Our target is an ASCH domain-containing protein from Lachnospiraceae.

Target sequence: MGIGVNLDDLTDEISRQLSEQGKKDLLEEFRNPKKRIHLALCREPYIQYMISGSKTIESRITKKKCIPYGKVEKDDLVILKQTGGPVLAVFSVNKVYSYETRFFSLDKIRKTYQKQLCIHDDWWERKKDAGYATLLEIREIAALKPISLSLYKNRQSWIILREREKRI

Starting minibinder: SLSPEDKALEAKLSAEAAALFKEYTPIMKKFMVKFNKYESLVSKYQAGEKDKVSEEEIDEAYKEMMVYLKQADPLFDKIEAIEYKRPN

The two are predicted to dock like this:
Amino acid sequence: MGIGVNLDDLTDEISRQLSEQGKKDLLEEFRNPKKRIHLALCREPYIQYMISGSKTIESRITKKKCIPYGKVEKDDLVILKQTGGPVLAVFSVNKVYSYETRFFSLDKIRKTYQKQLCIHDDWWERKKDAGYATLLEIREIAALKPISLSLYKNRQSWIILREREKRI
Amino acid sequence: SLSPEDKALEAKLSAEAAALFKEYTPIMKKFMVKFNKYESLVSKYQAGEKDKVSEEEIDEAYKEMMVYLKQADPLFDKIEAIEYKRPN
């Protein structure tokens, strides 16, 4: 039987797990009201690749300009949820790279970042018509005991769960 | 807020996704076992234990993990399709 967790319960549960793991830097940033907290839906195996350290850049590559393009900053937190499944990890952002592919092509992005992106070849073909790319370099990641999240009703692959203090 | 029709659709889609995850999860557990073996071999090779770990062993471990990912991907494609059908 799964237990649904709302946003307030999600942040409390992540904080509890980070504290148990001794992830002091992540916990401090998670509590920093000047940085956003994001929720990202991901396909496996890419969450596991990030947890292992094989994948050091997470990306959103889209046809149209949309979130998270222009909406992520250094030290923001990204909660990783398996699409249709549980929350499995959280990471802090070290650096953001934003591209329009008409000026910095998808082929150049692939050649520049493929090692860090750790993305399988067939995925690149699926994205051949992309117009925008947001790449997030990972500073620190923590694997979490799985958390069931009822917020999947929103259906968006990326949402901002907590906006920066200045914008609220 | 969901209408009664949307609540019924949501329940149906959730049951379909649960069945797919029941099939997907054991395949991904096997993938993770093979991935951990692959990562261990790569780590030893990069650390200079080349007389204990060969490139052929690494290549074989990679192929073994990818067999399971190939089995899992079509199931995940169906799970993703369900997410696009869910009511607001």

Every structure and binding outcome here comes from computation, and none from experiment.

We begin with D77S, which is predicted to bind the target more loosely. The binder's D77, on helix 2, forms a salt bridge with the target's R43. Serine is short and uncharged, and losing that pairing may be why the mutant has no reliable pose.

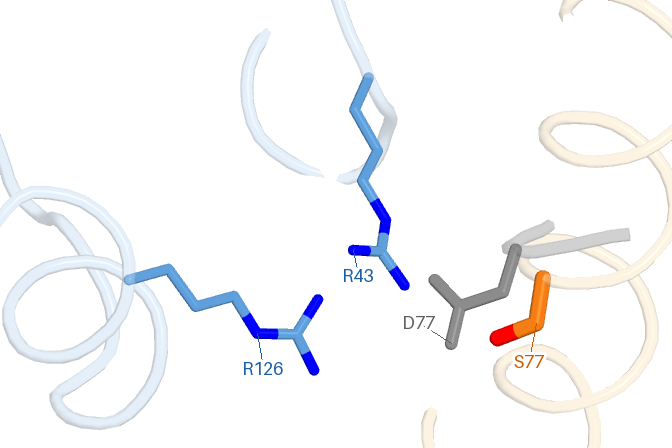
D77S near the target's R43 and R126, with the old side chain gray, the new one orange and target residues blue. Here and below, any dashes link polar atoms that lie close in one sampled model; the text counts only contacts that most of the models share.

Grafting E10D and F35Y onto the parent sequence loosens its predicted grip. On helix 1, E10 has no steady partner, while F35 rests against the target's Y49 and S52. An added hydroxyl may fit poorly there, but the pose is uncertain and we cannot separate the substitutions.

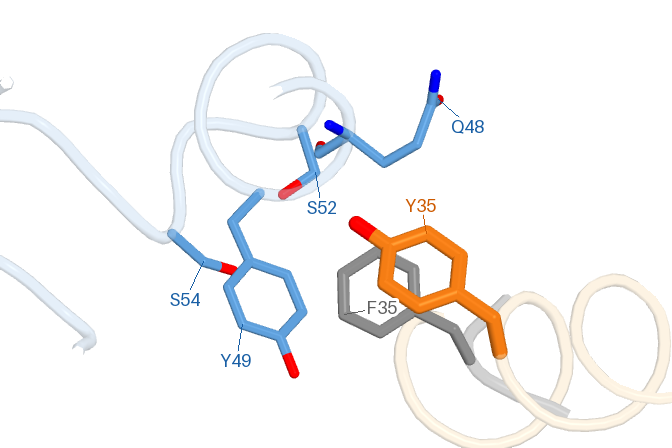
F35Y laid onto the earlier pose, near the target's Y49 and S52.

For E80Q with R86N, computed affinity declines. The binder's E80 pairs with the target's R43 and lies against T83, whereas its loop residue R86 only grazes the target's R155. Glutamine keeps glutamate's shape without its charge, a plausible cost, though no dependable pose emerges.

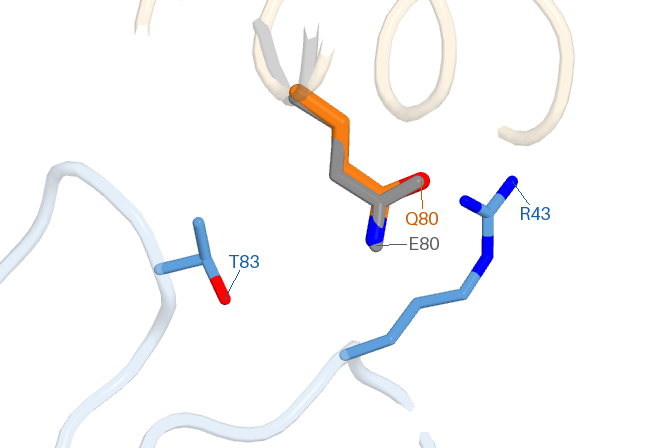
E80Q laid onto the earlier pose, beside the target's R43 and T83.

The L69I and D73M substitutions reduce predicted affinity. On helix 2, L69 sits against the target's P45 and H120, and D73 makes a salt bridge and backbone hydrogen bond with R43. Methionine would remove a possible repulsion from the target's D122, but also the bridge. The mutant's placement is unresolved.

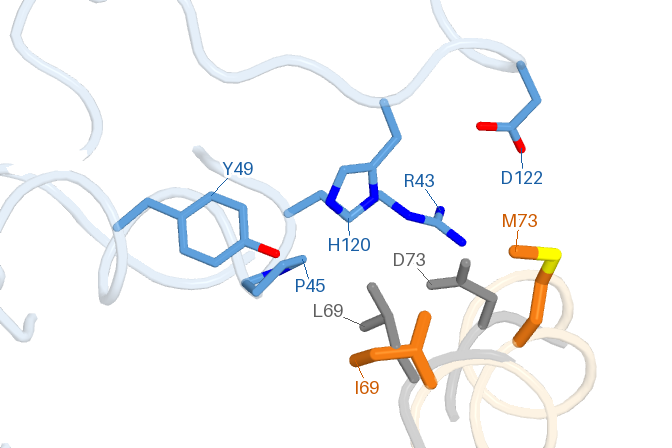
L69I and D73M laid onto the earlier pose, near the target's R43, P45, H120 and D122.

With F35K and E80L, the binder is expected to bind more loosely, and again docks without confidence. It trades the ring beside the target's Y49 for a charge, and an acid beside R43 for a hydrocarbon. Either could hurt.

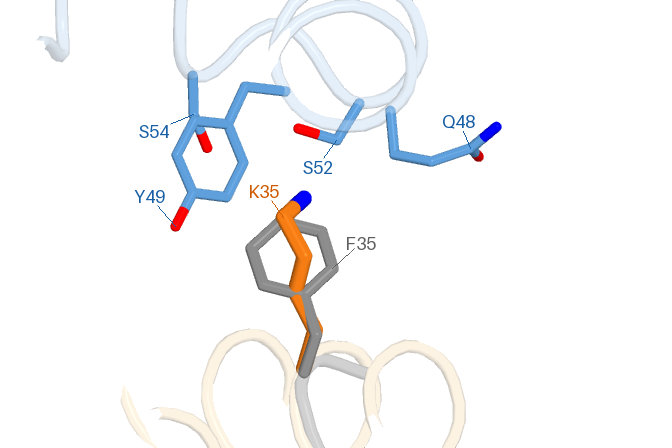
F35K laid onto the earlier pose, near the target's Y49 and S52.

Introducing F35I and E39D weakens the modelled grip. Isoleucine lacks the flat face that F35 offers the target's Y49, and aspartate may be too short to keep E39's hydrogen bond to the target's S54. Without a trustworthy pose, both ideas remain inferences.

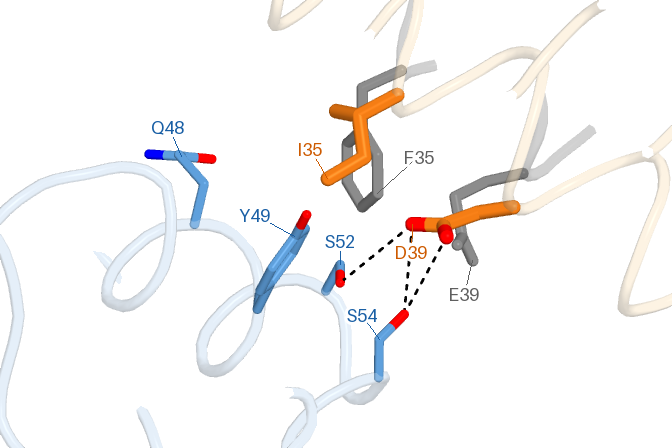
F35I and E39D near the target's Y49, S52 and S54.

Predicted affinity falls with M28H and F76M. The binder's M28 contacts the target's P45, and its F76 covers the target's R43, Q82 and T83. Polar histidine may suit the proline less well, but this mutant cannot be placed reliably either, so we still hold the starting sequence.

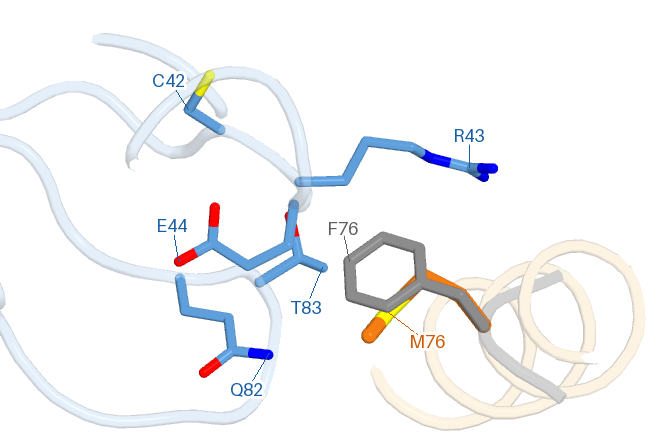
F76M near the target's R43, Q82 and T83.

The F31H substitution greatly enhances predicted affinity. On helix 1, F31 leans on the target's P45 and Y49. Histidine keeps a flat ring against the proline and hydrogen bonds to the tyrosine, which probably helps fix the helix in place. The binder's M32 also gains contact with the target's Y49, and F35 with C118. The gain belongs to this lone substitution, and the mutant becomes the parent sequence.

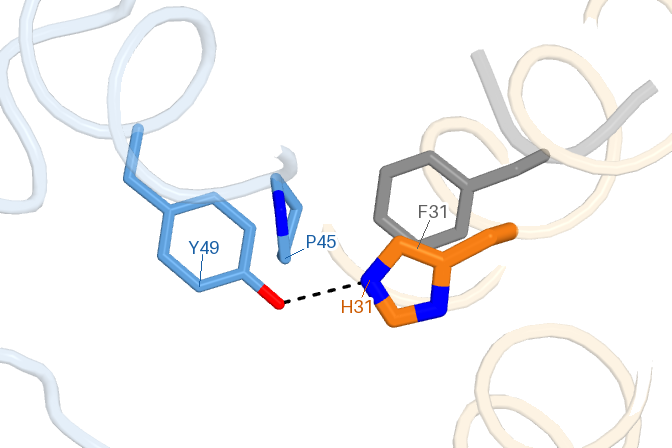
F31H beside the target's P45 and Y49.

Next, L69F with F76S is predicted to bind more tightly. F69 keeps leucine's partners, the target's P45 and H120, perhaps covering them better with its broad ring. S76 gives up phenylalanine's packing and merely brushes the target's R43. Elsewhere, the binder's L2, Y24 and M28 reach the target's L151, Q82 and E44, respectively. We cannot divide the credit, and both substitutions carry forward.

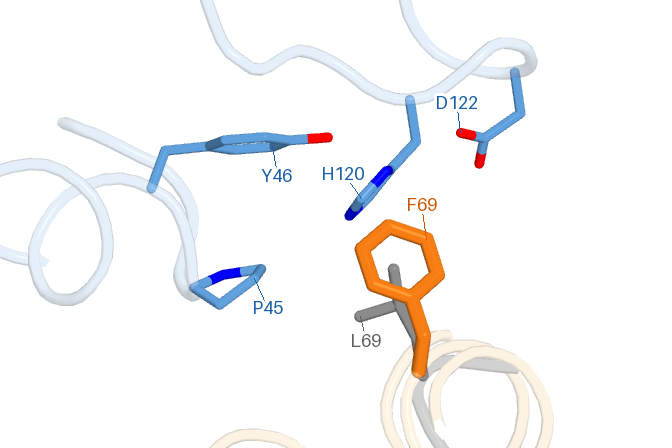
L69F near the target's P45, Y46 and H120.

Adding A17I to this parent sequence loosens its computed grip. On helix 1, alanine has no steady contact, while isoleucine reaches the target's G84. However, the binder loses Y24's hydrogen bond to Q82, M28's contact with E44 and E80's packing against R43. The extra bulk may disturb how the helices sit.

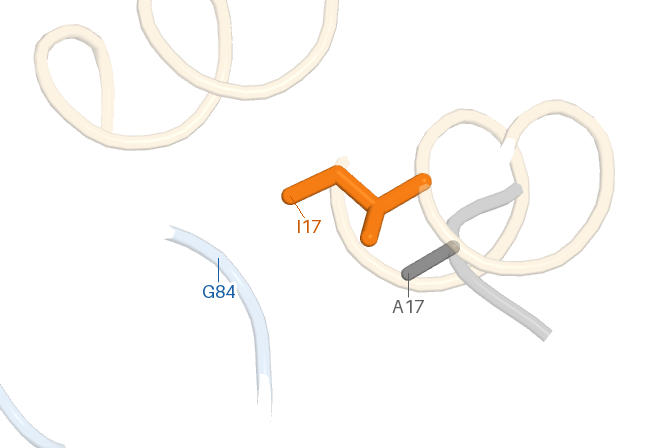
A17I beside the target's G84.

For F35I with Y84D, predicted affinity drops sharply. The pose shifts, and position 35 leaves the target's Y49, S54 and C118 for P45. On helix 2, Y84 packs against the target's R155 and shares a backbone hydrogen bond with it, while aspartate finds no lasting partner. Removing both aromatic rings plausibly unseats the binder.

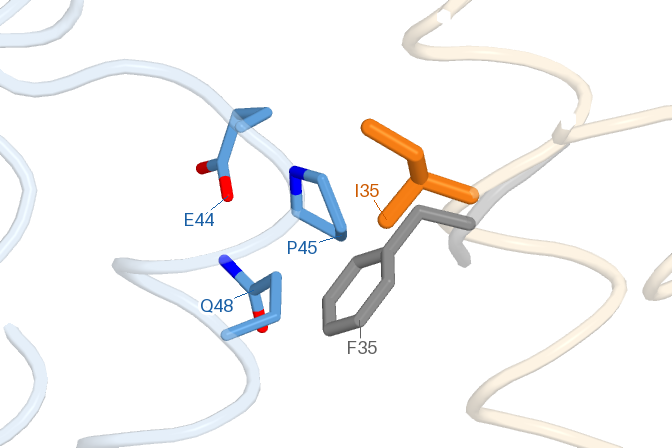
F35I near the target's E44, P45 and Q48, with the old binder laid onto the new pose.

The F35V and E39F substitutions lower expected affinity. Valine still touches the target's Y49 but no longer S54 or C118. F39 takes over those contacts, at the price of glutamate's hydrogen bond to S54. Moving the ring one turn along the helix apparently does not compensate, even with a new salt bridge from the binder's D73 to the target's R126.

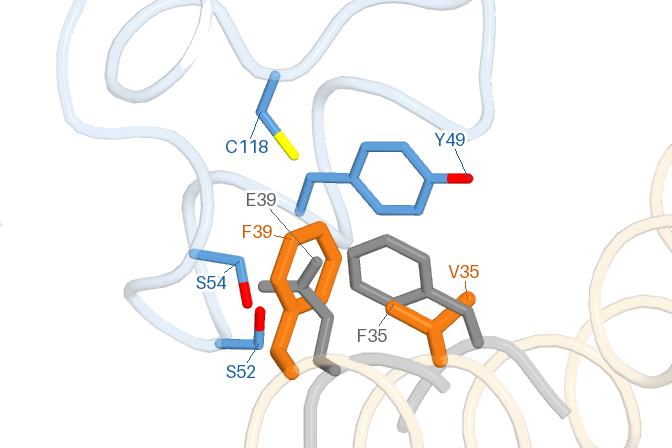
F35V and E39F near the target's Y49, S54 and C118.

Now take M28L with R86V, predicted to bind more tightly. Leucine keeps the target's P45 and lets go of E44. Valine exchanges a backbone hydrogen bond to the target's R155 for packing on L151 and R155. The binder's L9 also meets L151, and E10 engages S150 and the L151 backbone. These gains may outweigh the loss of Y24's bond to Q82 and Y84's contacts with R155. The pair enters the parent sequence together.

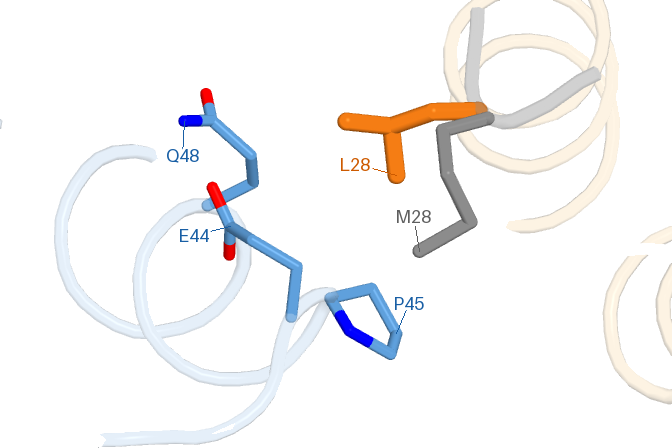
M28L near the target's E44, P45 and Q48.

Grafting on A17L and V86A weakens the predicted hold. Leucine gives position 17 a contact with the target's L151, and alanine touches L151, Y152 and K153 but leaves R155. Meanwhile, the binder's L9 loses L151, and E10 loses its packing on S150 and its bond to the L151 backbone. The new contacts seem a poor exchange.

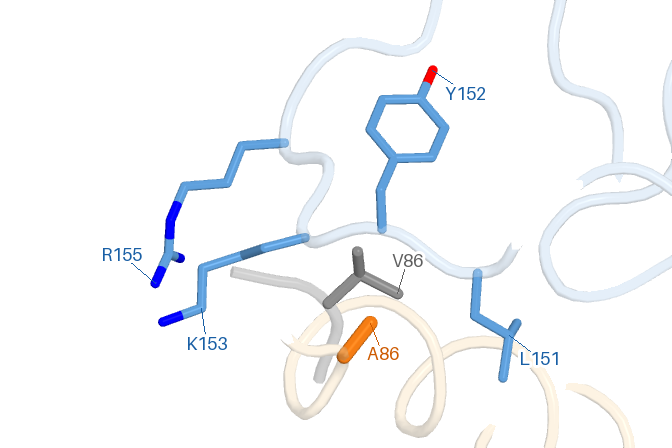
V86A near the target's L151, Y152, K153 and R155.

Computed affinity declines with E10Y and S76D. Tyrosine stays against the target's S150 and L151 without glutamate's hydrogen bonds. Aspartate moves into contact with the target's R43 but forms no salt bridge. The binder's E83 and V86 also lose their bridge and packing, respectively, with the target's R155. Lost polar contacts may explain the result.

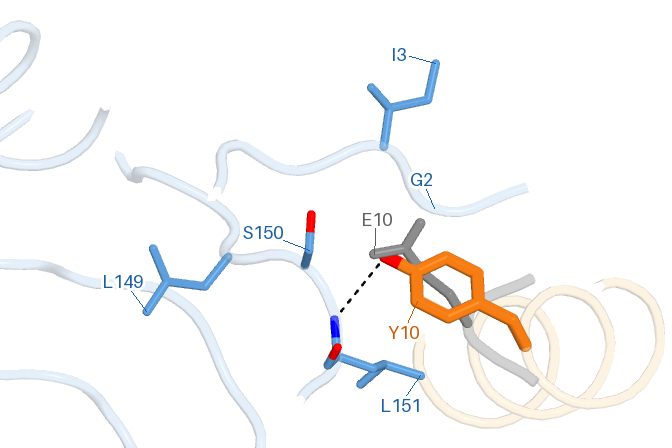
E10Y beside the target's L149, S150 and L151.

The best design overall carries M28L, F31H, L69F, F76S and R86V. It has a confidently modelled interface and is predicted to bind far better than the start.

Its sequence: SLSPEDKALEAKLSAEAAALFKEYTPILKKHMVKFNKYESLVSKYQAGEKDKVSEEEIDEAYKEMMVYFKQADPLSDKIEAIEYKVPN

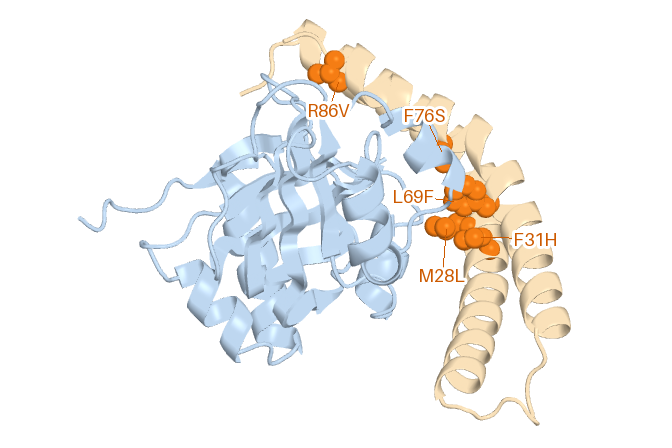
The final complex, target pale blue and binder pale orange, with side chains that differ from the start as orange spheres.

So what does this target want? Around its P45, Y49 and H120, the predictions favor close packing with a well-placed hydrogen bond. The clearest lesson is histidine at binder position 31, accompanied by leucine at 28 and phenylalanine at 35 and 69. Every mutant replacing F35 fares worse, though each carries a second substitution.

The target's R43 appears to want acids at binder positions 73, 77 and 80, with only D77 tested alone. Position 76 can be as small as serine, at least alongside F69. Near the target's S150, L151 and R155, the models favor nonpolar L9 and V86, with glutamates at 10 and 83 for polar contacts. Another glutamate, at 39, suits the target's S54.

The predictions argue against neutralizing the acids facing R43, enlarging the binder's A17, or buying new packing at the expense of established hydrogen bonds.